The starting design is a 63-residue minibinder with three helices, modelled against a GNAT family N-acetyltransferase from Priestia.

Target sequence: MIGMYLRKRIPYKDDSYLIRLTMDNFKVKSTVVQNILKKSHEVLIICNDDDKVIGYLCYKFIVKDVIFINYVVLDRQYQGQGVGGSFLPTVISYARKKGIKGATGFVNNNNSEAYQIFRHWGFRPLVNTAGGTLIGIII

Starting binder sequence: NLKYKFDSKKMPPTLKRFLSRMYKDFKDKSDEEIKKIFKKIFEDSEEVFQIMLLAFLTYKKAQ

The two are predicted to dock like this:
């Protein structure tokens, strides 16, 4: 099992990797990613036990204790290597320390792998639409 | 596509719990103020903006 931890974004160190990783997964332009990272309340870097960056999560608050998650992106070379075992406890622990009581996000219909990962993490569908599913969790 | 139809009596319990957490912060704001706030939060997706706004305003009206 691979352990993981969260750290804060360091823009001059991380941003080129985060932008490239996001563009590879979502077919978006770099300027869109830069804007989302800039407007996020926080961008958390996901690292493994070898201190390698394996992904990131960014979010903003809707209210003081409920967030909207804009992106959760894992590098494909680390997907399926048992990273999920420590990911949820780590993220939940962090969220509770921040006073976060709820999180929501939107998963496009063409991304069933992401949907299954979020369901495994305890997210539930809130609203089904033609384009995707609004999901959420109470922590 | 029926994506923006909400009935407060038929809302899933999980959605209601989620919206109730937001309600206390917005209950004293006008619908126009809430719309402005949500438009800024969800500016990256018109679909998410409309879903969240309509669901929340439907919930708020039923309170």
């Amino acid at each position: 099992m691979i352990g993981m931890y969260l750290r804060k974004r360091i823009p001059y160190k991380d941003d080129s990797y985060l932008i490239r990783l996001t563009m590879d997964n979502f077919k978006v332009k770099s300027t869109v990613v830069q804007n989302i990272l800039k407007k996020s309340h926080e961008v958390l870097i996901i690292c493994n036990d070898d201190d390698k960056v394996i992904g990131y999560l960014c979010y903003k608050f809707i209210v003081k204790d409920v967030i909207f998650i804009n992106y959760v992106v894992l590098d494909r070379q680390y997907q399926g290597q048992g990273v999920g075992g420590s990911f949820l406890p780590t993220v939940i622990s962090y969220a509770r320390k921040k006073g976060i009581k709820g999180a929501t996000g939107f998963v496009n219909n063409n991304n069933s792998e992401a949907y299954q990962i979020f369901r495994h993490w305890g997210f539930r569908p809130l609203v089904n639409t033609a384009g995707g599913t609004l999901i959420g969790i109470i922590i | 596509n029926l994506k923006y139809k909400f009935d407060s009596k038929k809302m899933p319990p999980t959605l209601k719990r989620f919206l109730s957490r937001m309600y206390k912060d917005f209950k004293d704001k006008s619908d126009e103020e809430i719309k402005k706030i949500f438009k800024k939060i969800f500016e990256d997706s018109e679909e998410v903006f409309q879903i969240m706004l309509l669901a929340f305003l439907t919930y708020k009206k039923a309170q």

The binder's first helix lays F18, R21, M22, D25 and F26 across a surface that includes target I62, V63, V66 and T104. From the second helix, I41 and F42 meet target I62, and the following loop forms salt bridges with target K39 and K60. The third helix rests against target F68, F106, V127, T129 and L134. Every structure and outcome here is computed, with nothing measured in a lab.

## Design 1: E47I

Does E47I, in the third helix, make this a better or a worse binder? Neither; it is predicted to stay comparable.

Binder E47 hydrogen-bonds to target T129. Isoleucine gives up that bond and leans against target F106, so a nonpolar contact may make up for a polar one. The change is not kept.

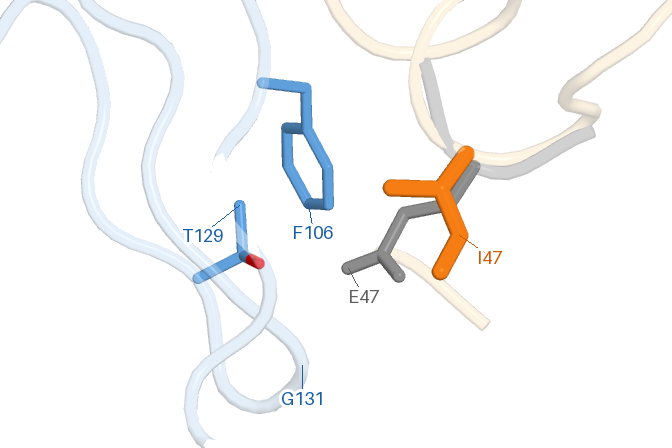
E47I beside target F106, T129 and G131, with the old side chain gray, the new one orange and target residues blue. These views use one predicted model apiece and draw its polar contacts as dashes; only those that persist from model to model count as bonds in the text.

## Design 2: E43S

If we introduce E43S, should we expect the binder to improve? No, expect no meaningful change.

In the loop after the second helix, binder E43 forms a salt bridge with target K39, which the short, neutral serine hardly reaches. That charge pair seems to contribute little. E43 stays.

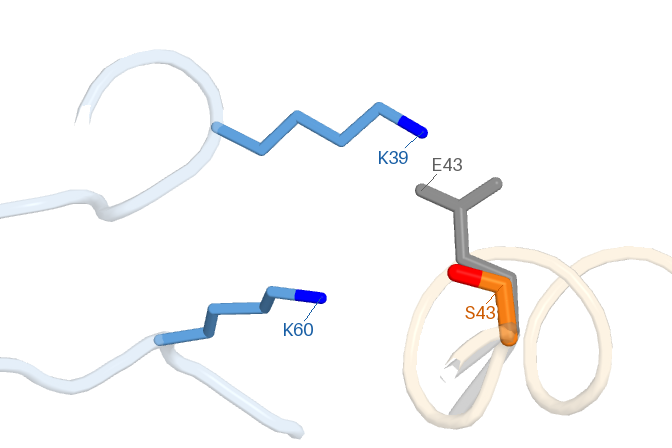
E43S with target K39 and K60.

## Design 3: E47K

Does predicted binding rise after E47K? No, it stays flat.

Lysine reverses the charge and, like isoleucine, trades the hydrogen bond to target T129 for contact with target F106, perhaps through its hydrocarbon stem. The position appears not to need an acid, but E47 remains.

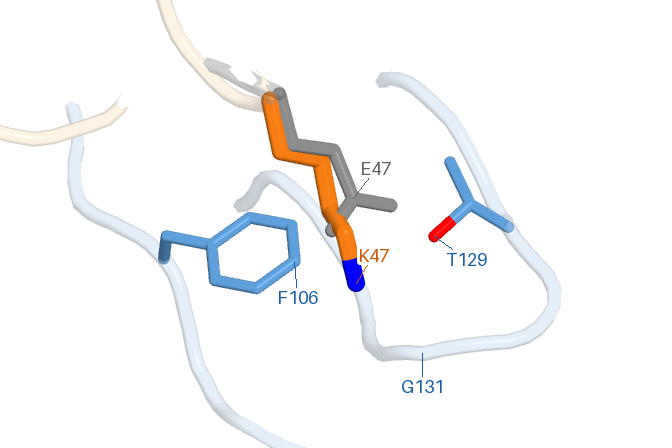
E47K near target F106, T129 and G131.

## Design 4: R21G

How does R21G affect the favourability of binding? In the model, it is essentially unaffected.

Binder R21 reaches from the first helix to target V66 and K101, whereas glycine only grazes target D65. Elsewhere, binder M22 gains target V66, binder F18 loses target I138, and binder D25 comes near the like-charged target D65. These shifts may offset one another, and the change is dropped.

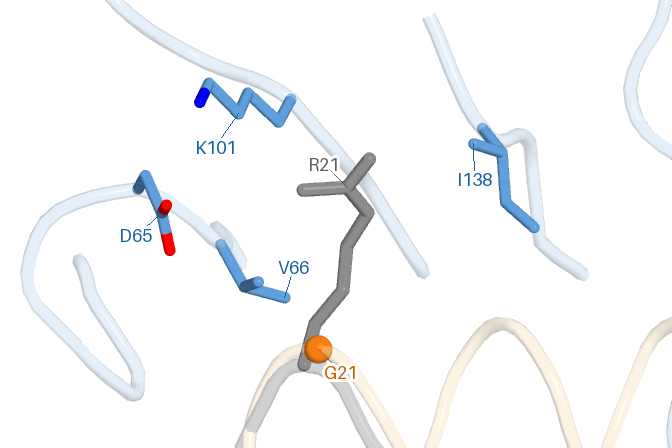
R21G with target D65, V66, K101 and I138.

## Design 5: I51L

If the best design so far acquires I51L, which way does modelled binding move? Probably nowhere.

Binder I51, in the third helix, touches target V127 and T129. Leucine, the same size but branched differently, keeps both and adds target F106 and L134. The wider contact brings no evident benefit, so I51 stays.

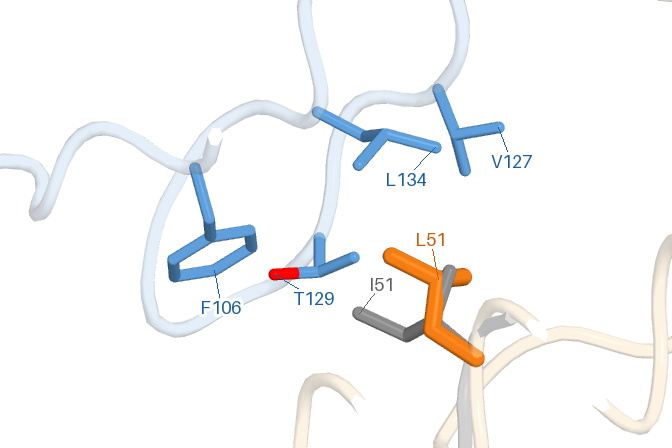
I51L among target F106, V127, T129 and L134.

## Design 6: F26L

Is the binder better or worse with F26L? It is predicted to be better.

In the first helix, both phenylalanine and leucine rest against target V63, so the contacts do not explain the gain. A smaller aliphatic side chain may simply fit more easily beside the valine. F26L is carried forward into the best design so far.

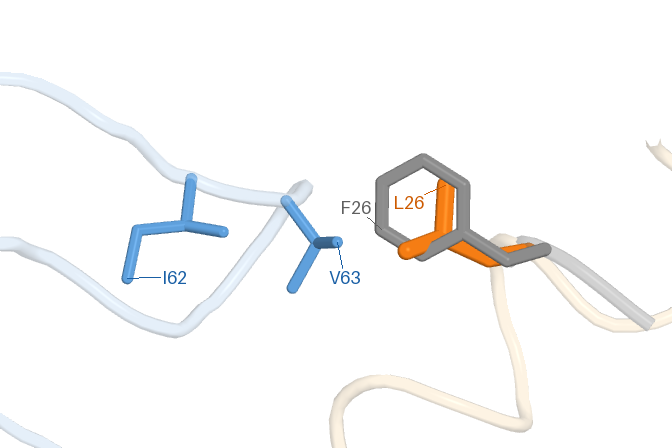
F26L beside target I62 and V63.

## Design 7: M22F

Should we expect an improvement from M22F? No, expect a decline.

Binder M22, one helical turn from L26, lies against target I62, V63 and V66. Phenylalanine meets the same residues, leaving the cause unclear. Possibly flexible methionine follows this nonpolar surface better than a rigid ring does. M22 is retained.

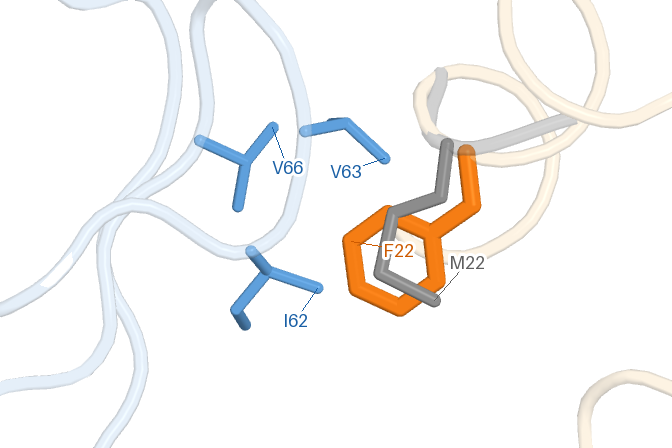
M22F with target I62, V63 and V66.

## Design 8: K40E

Does computed binding rise with K40E? No, it holds level.

Binder K40, in the second helix, only brushes target K60. Glutamate could in principle attract that lysine, but it remains just as peripheral and forms no salt bridge. The change is set aside.

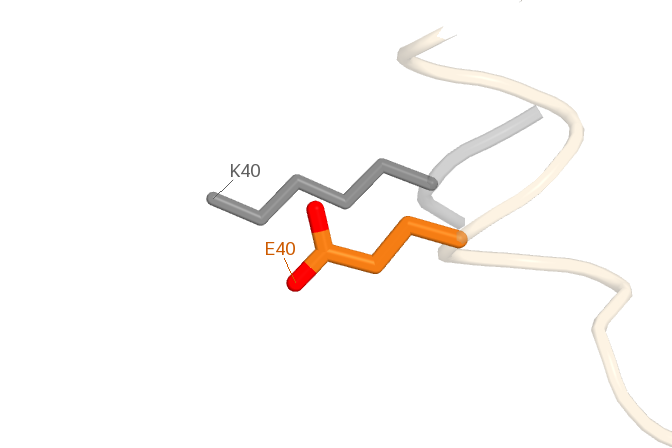
K40E, with no target residue close enough to be drawn.

## Design 9: R21D

What does R21D do to the favourability of binding? It is predicted to go down.

In the best design so far, binder R21 forms a salt bridge with target D65 as well as touching target V66 and K101. Aspartate loses the bridge and makes only glancing contact with target V63, D65 and V66. Since glycine is tolerated in the starting design, the negative charge near D65 may matter beyond the loss of arginine. R21 stays.

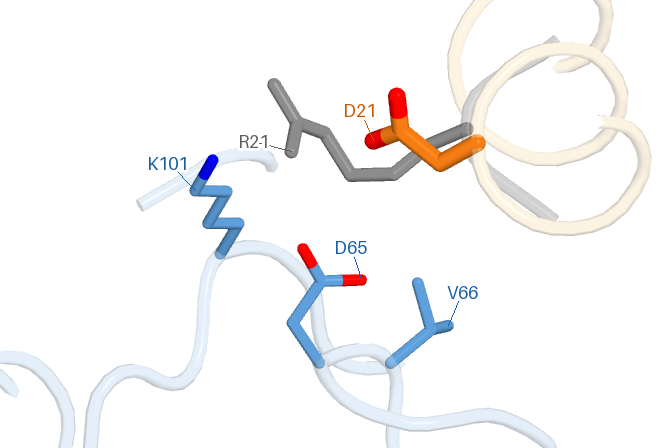
R21D near target D65, V66 and K101.

## Design 10: D25E

Suppose the best design so far takes on D25E: where does predicted binding go? Most likely it stays flat.

Binder D25, in the first helix, contacts target V63 and K64 and hydrogen-bonds to the K64 backbone. The longer glutamate preserves all this and avoids aspartate's close approach to target D65. That relief seems to count for little, and D25 remains.

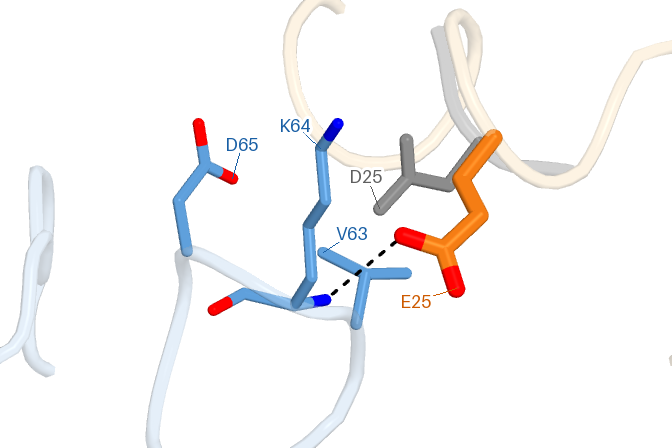
D25E beside target V63, K64 and D65.

## Design 11: Y4I

Would you judge the binder better or worse with Y4I? Neither; the prediction is comparable.

Binder Y4, in the N-terminal loop, sits against target T129, which the smaller isoleucine scarcely reaches. The ring's contact appears dispensable, but the change is not adopted.

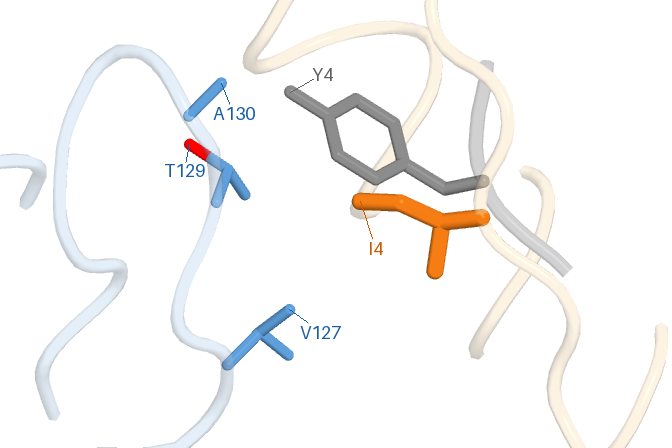
Y4I with target V127, T129 and A130.

## Design 12: R21E

If we introduce R21E, should the binder improve? No, a decline is expected.

Glutamate replaces the salt bridge to target D65 with a close pair of negative charges. Contacts with target V66 and K101 disappear, and binder D44 loses target I36. Both acids fare worse at this position, which suggests repulsion from D65. R21 is kept.

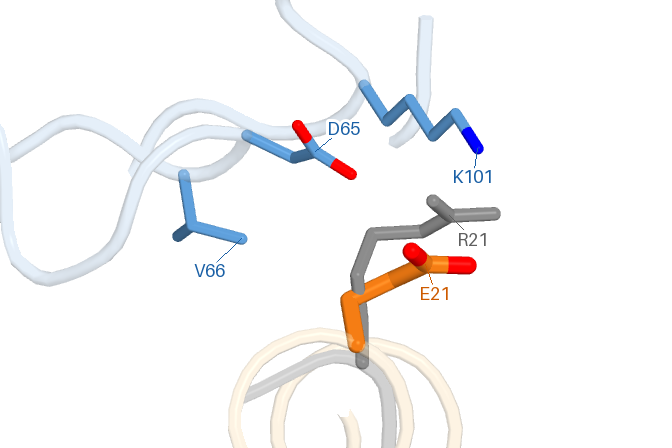
R21E near target D65, V66 and K101.

## Design 13: F18I

Does predicted binding rise after F18I? Yes, it rises.

Binder F18 spreads from the first helix over target V66, G102, A103, T104, L126, G136, I137 and I138. Isoleucine touches only T104 and G136, so the extent of contact does not explain the gain. One possibility is that the ring crowds these target strands, while a compact hydrophobic side chain lets the helix settle. F18I joins F26L in the best design so far.

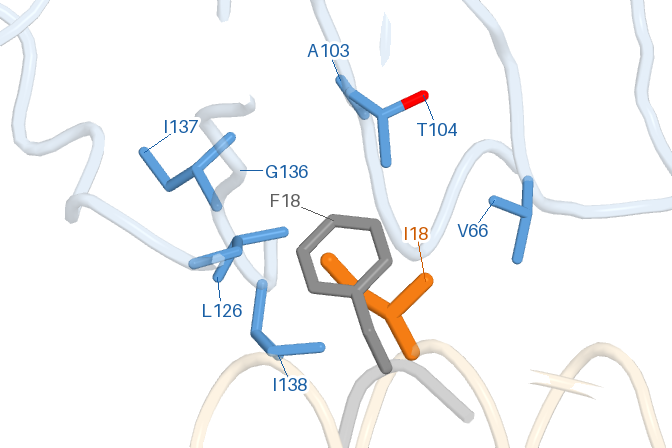
F18I among target V66, A103, T104, L126, G136, I137 and I138.

## Design 14: E47D

How is the computed favourability of binding affected by E47D? It is about the same.

Binder E47 now hydrogen-bonds to both target T129 and the backbone of target G131. The shorter aspartate holds no lasting contact with the target, suggesting that these bonds add little overall. The change is not kept.

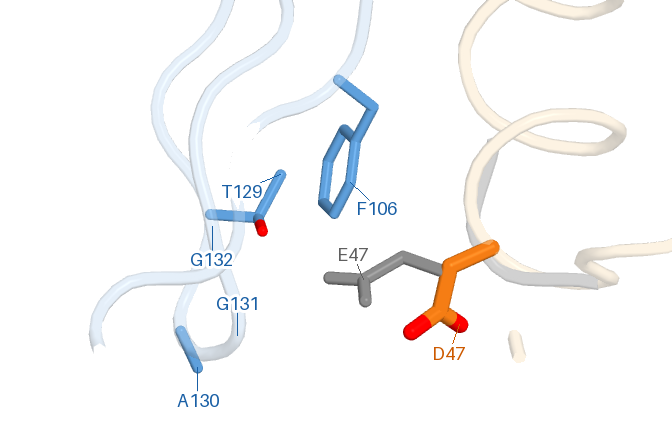
E47D with target F106, T129, A130, G131 and G132.

## Design 15: E47R

If the best design so far acquires E47R, which way does modelled binding move? Probably neither up nor down.

Arginine exchanges glutamate's hydrogen bonds for contact with target F106 and G131, while binder I51 picks up target L134. With acidic, basic and nonpolar side chains all faring alike, position 47 looks permissive. E47 stays.

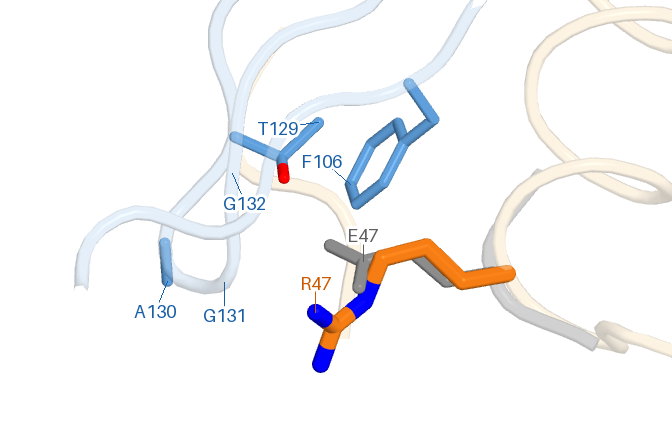
E47R beside target F106, T129, A130, G131 and G132.

## Design 16: T14I

Does T14I give a better or a worse binder? Neither; it is predicted to remain comparable.

Binder T14, early in the first helix, touches target L126. The more hydrophobic isoleucine also reaches target R124, but binder D44 loses target I36. Gain and loss may cancel, and the change is dropped.

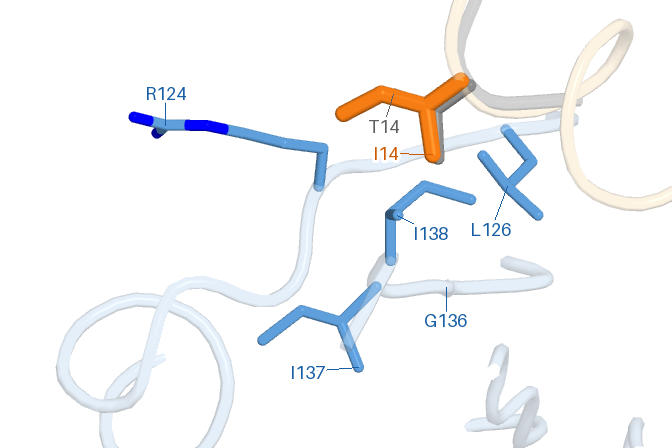
T14I near target R124, L126, G136, I137 and I138.

## The final design

The best design overall carries F18I and F26L. It is predicted to bind far better than the start, and its interface is modelled with confidence.

Final binder sequence: NLKYKFDSKKMPPTLKRILSRMYKDLKDKSDEEIKKIFKKIFEDSEEVFQIMLLAFLTYKKAQ

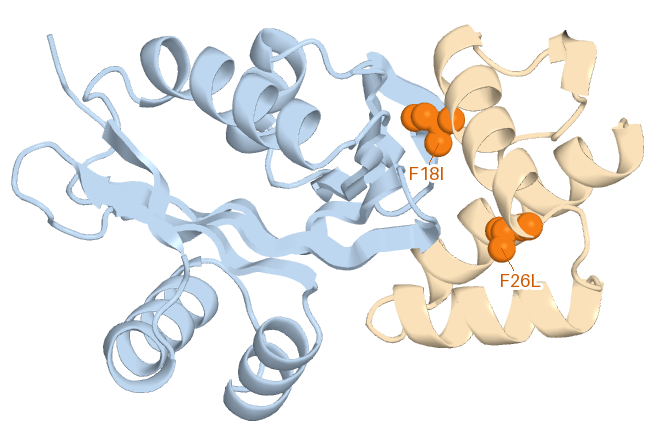
The whole final complex, with the target pale blue, the binder pale orange and the side chains from F18I and F26L as orange spheres.

## What this target wants

The predictions favour aliphatic or flexible hydrophobic side chains along the binder's first helix: I18 against target T104 and G136, M22 against target I62, V63 and V66, and L26 against target V63. Phenylalanine fares worse at all three positions. At binder position 21, arginine can pair with target D65 and glycine is tolerated in the starting design, but acids are best avoided.

The rest of the modelled hydrophobic interface sets binder F38, I41 and F42 against target I62, with a backbone hydrogen bond from I41 to target K60. Binder V48, I51 and M52 cover target F68, F106, V127, T129 and L134. Of these binder positions only 51 is varied, and it accepts leucine, so the need for nonpolar side chains here is inferred from structure.

Binder positions 4, 14, 25, 40, 43 and 47 tolerate the changes tried without benefiting from them. Overall, the predictions favour a well-fitting first helix with no acid at position 21, and they give no reward for extra contacts alone.